User: The target is the rhodanese-like domain-containing protein from Blastopirellula marina.

Target sequence: MQSINADQLKTRQNQGERLTLINTLSEASFESTRIPGSINIPLEKSDFEKRVEQTIGGKNQPVVLYCASADCHSSTKAAKRLEESGFTEVMDFEGGAKEWEEQGGHLAHAS

Starting nanobody, numbered sequentially like the target: DVQLQASGGGSVQAGGSLRLSCVASQNVDSFMLVGWYRQVPGSQRERVALILDDSAYYAGSVEGRFTISRDNAKNSIYLQMNNLKPEDSAVYYCRASDDGIYWGQGTQVTVSS

The two are predicted to dock like this:
Amino acid sequence: MQSINADQLKTRQNQGERLTLINTLSEASFESTRIPGSINIPLEKSDFEKRVEQTIGGKNQPVVLYCASADCHSSTKAAKRLEESGFTEVMDFEGGAKEWEEQGGHLAHAS
Amino acid sequence: DVQLQASGGGSVQAGGSLRLSCVASQNVDSFMLVGWYRQVPGSQRERVALILDDSAYYAGSVEGRFTISRDNAKNSIYLQMNNLKPEDSAVYYCRASDDGIYWGQGTQVTVSS
Repeated sequence: MQSINADQLKTRQNQGERLTLINTLSEASFESTRIPGSINIPLEKSDFEKRVEQTIGGKNQPVVLYCASADCHSSTKAAKRLEESGFTEVMDFEGGAKEWEEQGGHLAHAS
Repeated sequence: DVQLQASGGGSVQAGGSLRLSCVASQNVDSFMLVGWYRQVPGSQRERVALILDDSAYYAGSVEGRFTISRDNAKNSIYLQMNNLKPEDSAVYYCRASDDGIYWGQGTQVTVSS
């Protein structure tokens, strides 16, 4: 599993890469605060790995996992589970939504 | 054997609207995921919109302009496309998945400037 930071993520997005960002927190947390364009798949939801696989289109597709901050371990746990299930390009954005905003990124909220 | 049939493509000028429809041979609320993808020649299919469980998600390039919906009574999935741009031109495919992945045949959308 690879770590990725906000600068690396922005750079790859600016280069036109179509990276799927997955928020591993609860629906309530995602509705409250999220990176625009990300998809919510809570780690505790049944069939987590299957939901991710279907969302990204296969286990060999790149995926970025994130949660609230570096103190939130949900995305790191999710990344390990995906690798154990045979996913080959798993990236963990450990700094999460907090790092994204601190580095000038926009966060969306429920409207 | 699940069959998906997409329709509603066509030619429009920039700023126009189109509504794509995708009719399933079985109940669409039985799928874990339903969605719309698009592809230009020489590129991989890209996700445009999906419904995962009851929540809709959009590519950033179409957010605020496109709306995905599902009508279980008609076994249909729709994509309402507003304020179309030339970069939205592509073949659009509907998708449904549960244990398997099912694709509709494409419908061409062409947006001229």

None of these binders has been made or tested, so all structures and binding effects are predictions.

What does I101Q do in the binder's CDR3?

Reply: It brings a predicted gain and becomes the template. Ile101 rests against the target's Gln54, whereas glutamine only grazes Gln54 and Gly57. Elsewhere, binder Asp53 now packs against target Lys45. A polar side chain may suit this lightly engaged position, though the contacts offer no clear explanation.

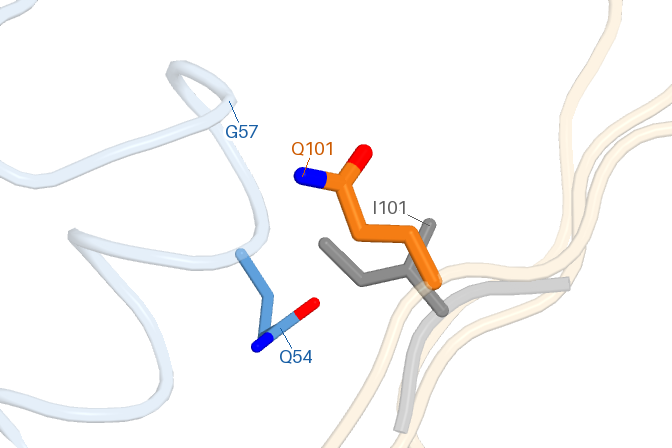
I101Q near target Gln54 and Gly57, with the old side chain gray, the new one orange and target residues blue. These views use one predicted model apiece and draw its polar contacts as dashes; the text counts only contacts that most of the models share.

User: What about L52T in CDR2?

Reply: The variant ranks far lower. Leu52 packs against Ile41 on a target strand, and threonine trades that for a hydrogen bond to target Arg51. Binder Asp53 also switches from packing to a salt bridge with target Lys45. These polar contacts apparently cannot replace the hydrophobic one.

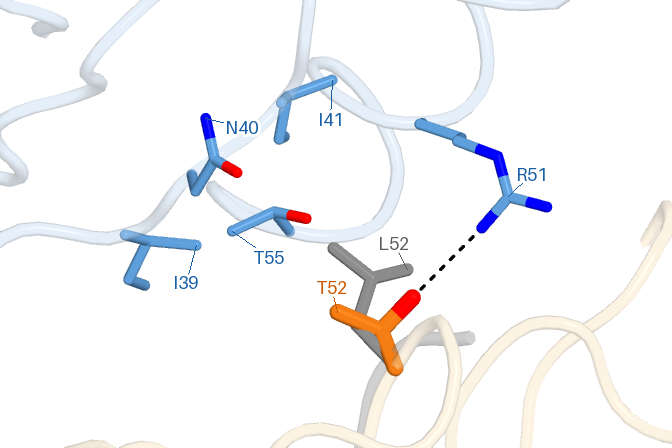
L52T with target Ile39, Asn40, Ile41, Arg51 and Thr55.

User: And D98S in CDR3?

Reply: That is a predicted loss. The backbone of Asp98 hydrogen-bonds to target Gln54, while serine merely brushes Lys50 and Gln54. Since the lost bond comes from the backbone, aspartate may help position the loop.

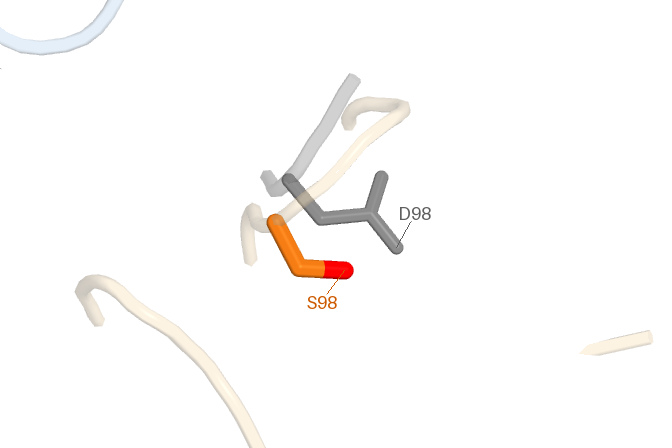
D98S, with no target residue close enough to be drawn.

User: How does D99G fare next door?

Reply: It is predicted to be very harmful. Asp99 forms a salt bridge with Lys50 on a target helix, but glycine makes only glancing contact with Lys50 and Gln54. Binder Arg47 also loses its hydrogen bond to the target's Thr55 backbone. The missing charge probably matters, and glycine may loosen the loop.

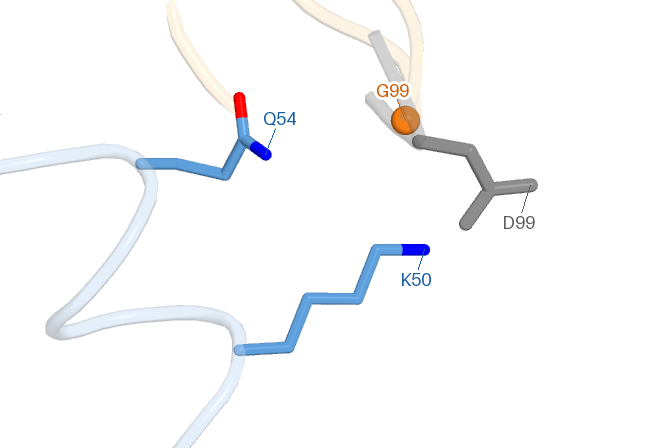
D99G with target Lys50 and Gln54.

User: What happens with D53E/Y57F, both in CDR2?

Reply: The pair ranks higher and is carried forward. Glu53 keeps the salt bridge to target Arg51 but drops aspartate's packing against Lys45 and Arg51. Phe57 still lies against target Phe30 and Ile39, and packs on Asn40 where tyrosine hydrogen-bonded to its backbone.

Binder Arg47 gains contact with target Ile39, and binder Glu63 forms a salt bridge with target Arg34, while binder Leu33 leaves target Gln54. Neither change can be credited individually.

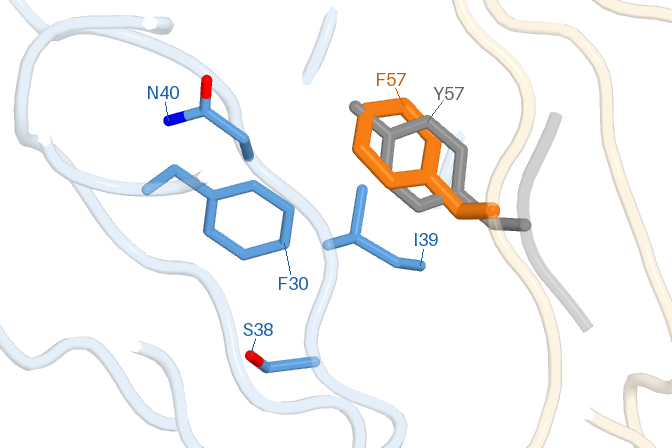
Y57F with target Phe30, Ser38, Ile39 and Asn40.

User: What is the effect of R95H in CDR3?

Reply: A large predicted loss. Arg95 donates a hydrogen bond to the backbone of target Gln54, whereas histidine has no lasting contact with the target. It is probably too short to span the gap.

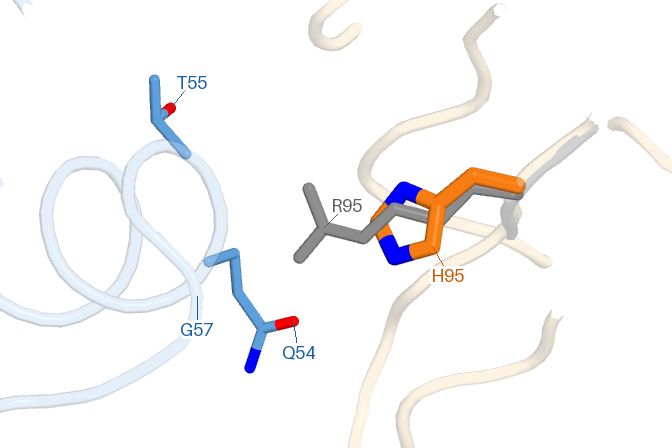
R95H with target Gln54, Thr55 and Gly57.

User: How does M32I in CDR1 compare?

Reply: It is inferior by the score. Met32 lies across Lys50, Arg51 and Gln54 on the target helix, and isoleucine holds none of these contacts steadily in this variant. A flexible, unbranched chain may fit better among those long side chains.

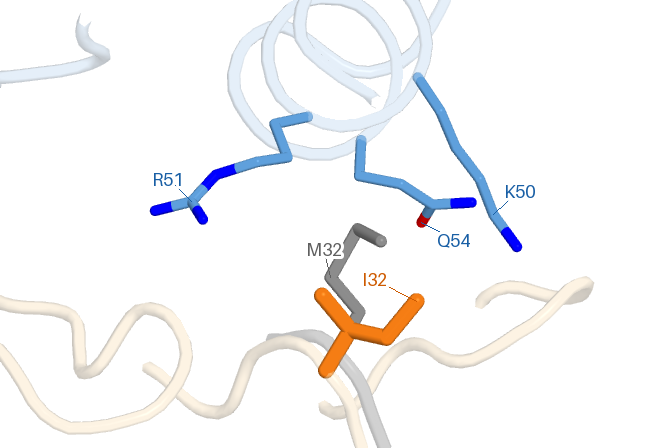
M32I with target Lys50, Arg51 and Gln54.

User: What about L52D/D98L?

Reply: This variant ranks far below the template. It has no reliable pose, so the fate of Leu52's packing on target Ile41 and Asp98's backbone bond to target Gln54 is uncertain. A charge beside hydrophobic Ile41 is plausibly costly, but either change could be responsible.

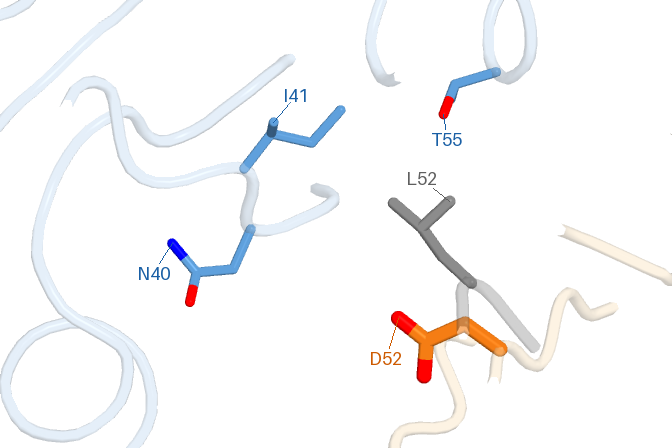
L52D, laid onto the template's pose, with target Asn40, Ile41 and Thr55.

User: And F57H?

Reply: The change is predicted to be harmful. Histidine keeps phenylalanine's contacts with target Phe30 and Ile39, and replaces packing on Asn40 with a hydrogen bond to its backbone. The patch seems to value a larger, nonpolar ring more than that bond.

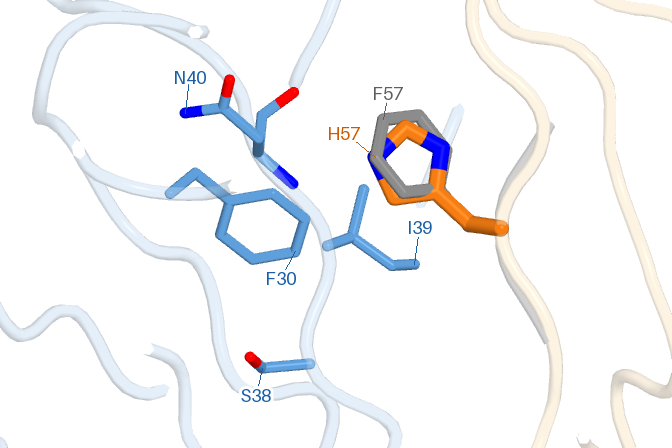
F57H with target Phe30, Ser38, Ile39 and Asn40.

User: What does L33H do in CDR1?

Reply: It gives a large predicted loss. Leu33 sits against target Thr55 in the template, but with histidine the binder cannot be placed with confidence. A rigid, polar ring may fit poorly where leucine packs.

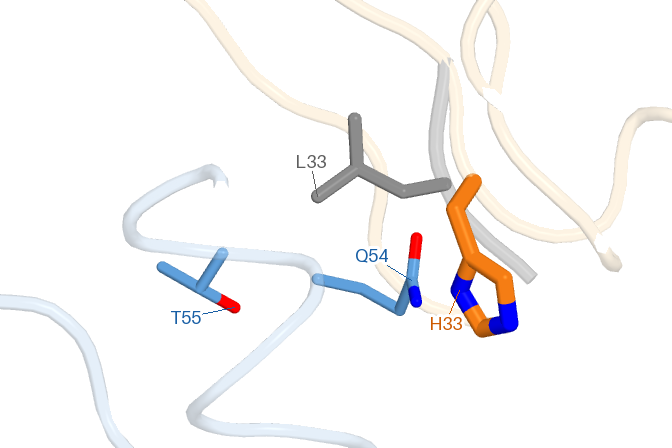
L33H, laid onto the template's pose, with target Gln54 and Thr55.

User: How about E53V?

Reply: It is superior by the score and becomes the template. Valine gives up glutamate's salt bridge with target Arg51 and packs against that residue instead, as binder Leu52 now does too. Framework Gln44 gains packing and a hydrogen bond to the backbone at target Arg18. Arginine has a hydrocarbon stem, and covering it may be worth more here than pairing with its charge.

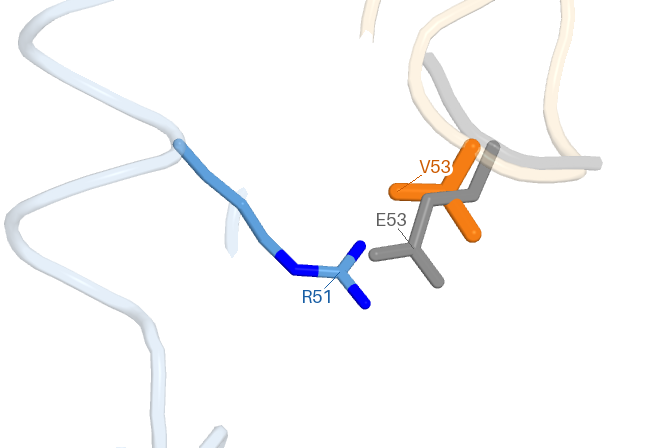
E53V with target Arg51.

User: What comes of M32W/A59S?

Reply: Together they rank much lower, and no dependable pose emerges. In the template, Met32 packs on target Lys50, Arg51 and Gln54, while Ala59 in CDR2 only skims target Gly37. Tryptophan could crowd the helix, but its effect cannot be separated from serine's.

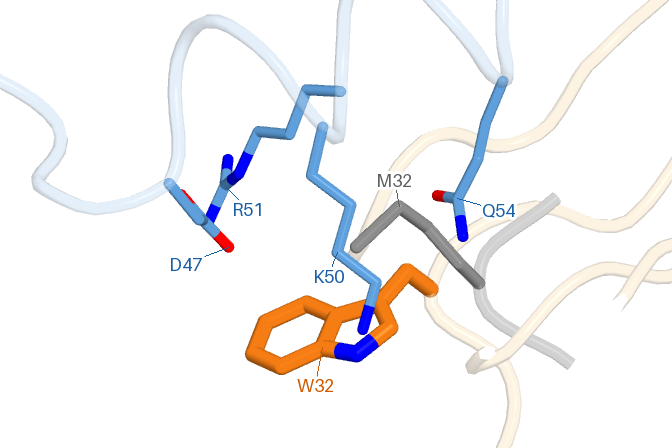
M32W with target Asp47, Lys50, Arg51 and Gln54.

User: And A59S/R95L?

Reply: The predicted loss is large, and the pose is again uncertain. Leucine's side chain cannot supply Arg95's hydrogen bond to the target's Gln54 backbone, which fits the result with histidine. Still, replacing Ala59 near target Gly37 may contribute, since no variant isolates A59S.

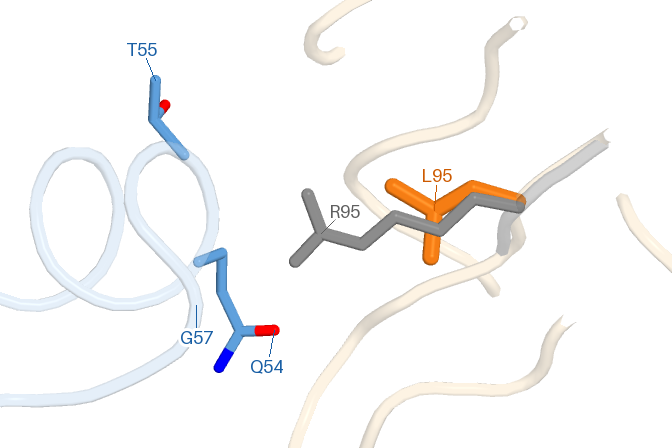
R95L, laid onto the template's pose, with target Gln54, Thr55 and Gly57.

User: What does Y58W do in CDR2?

Reply: It is predicted to be harmless but no real help, so the template keeps Tyr58. Both rings make only marginal contact with target Gly37, which suggests the extra bulk has little to pack against.

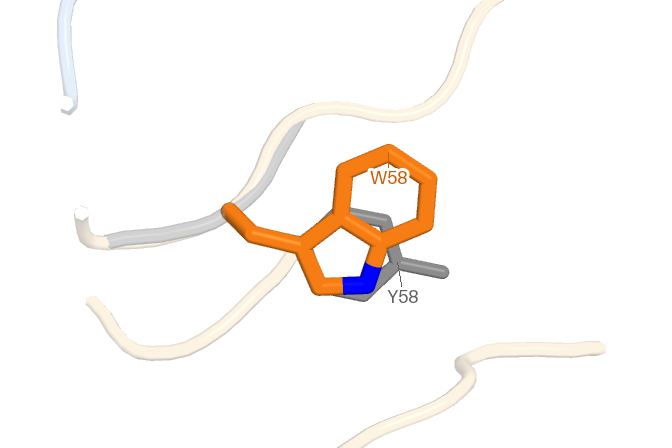
Y58W, with no target residue close enough to be drawn.

User: How does L52E fare?

Reply: It is far inferior by the score. Leu52 packs on target Ile41 and Arg51, but the variant docks differently. Glutamate lies against target Leu25 and Ser26, hydrogen-bonding to Ser29 and to both the side chain and backbone of Ser26. As with threonine, polar bonds seem a poor exchange for leucine's packing.

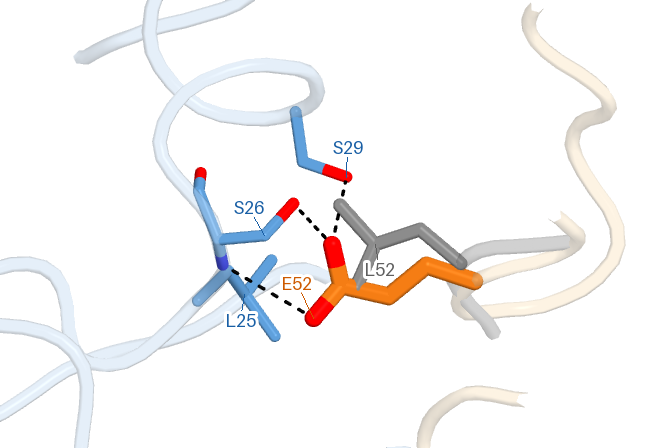
L52E, with the old binder laid onto the new pose, near target Leu25, Ser26 and Ser29.

User: What about M32I/F57H on the current template?

Reply: The pair ranks lower, as each change did separately. This time Ile32 retains methionine's contacts with target Lys50, Arg51 and Gln54, so lost packing there is not the whole explanation. His57 again stays on target Phe30 and Ile39 and swaps packing on Asn40 for a bond to its backbone. Binder Gln44 loses its contacts with target Arg18, and binder Asp98 loses the salt bridge it makes with target Lys50 in this template.

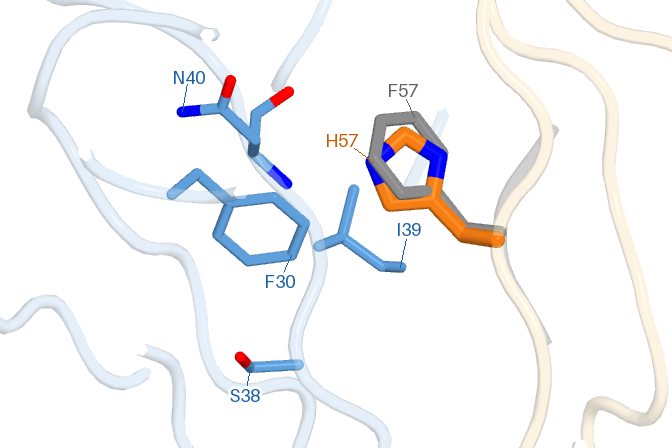
F57H with target Phe30, Ser38, Ile39 and Asn40.

User: Which design is best overall?

Reply: The template carrying D53V/Y57F/I101Q, with Val53 reached by way of glutamate. It ranks far above the starting nanobody, and its interface is predicted with confidence.

Its sequence is: DVQLQASGGGSVQAGGSLRLSCVASQNVDSFMLVGWYRQVPGSQRERVALILVDSAFYAGSVEGRFTISRDNAKNSIYLQMNNLKPEDSAVYYCRASDDGQYWGQGTQVTVSS

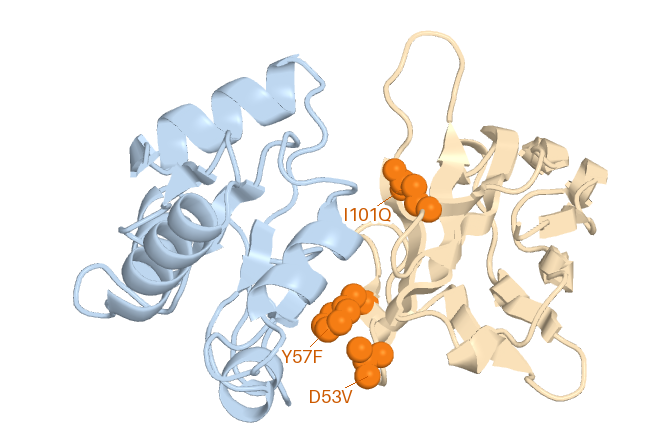
The whole final complex, with the target pale blue, the binder pale orange and side chains that differ from the start as orange spheres.

User: What does this target want from a binder?

Reply: The predictions favor nonpolar packing with a few well-placed charges. In CDR2, that means leucine at 52 against target Ile41 and Arg51, valine at 53 on Arg51, and phenylalanine at 57 over Phe30, Ile39 and Asn40. In CDR1, flexible Met32 and aliphatic Leu33 cover the target helix from Lys50 to Thr55.

CDR3 supplies the polar partners: long Arg95 reaches the target's Gln54 backbone, Ser97 and the Asp98 backbone also bond to Gln54, and acidic Asp98 and Asp99 pair with Lys50. Glutamine is preferred to isoleucine at 101. In the framework, Gln44 and Glu46 meet target Arg18, Arg47 meets Thr20 and Ile39, and Glu63 meets Arg34, though no variant probes those binder positions.

The predictions disfavor polar or charged replacements at binder position 52, histidine at 33 or 57, isoleucine at 32, a shorter side chain at 95, and removing the acid at 98 or 99. Extra bulk at 58 offers no predicted benefit, and a new hydrogen bond is no reason to give up good hydrophobic packing.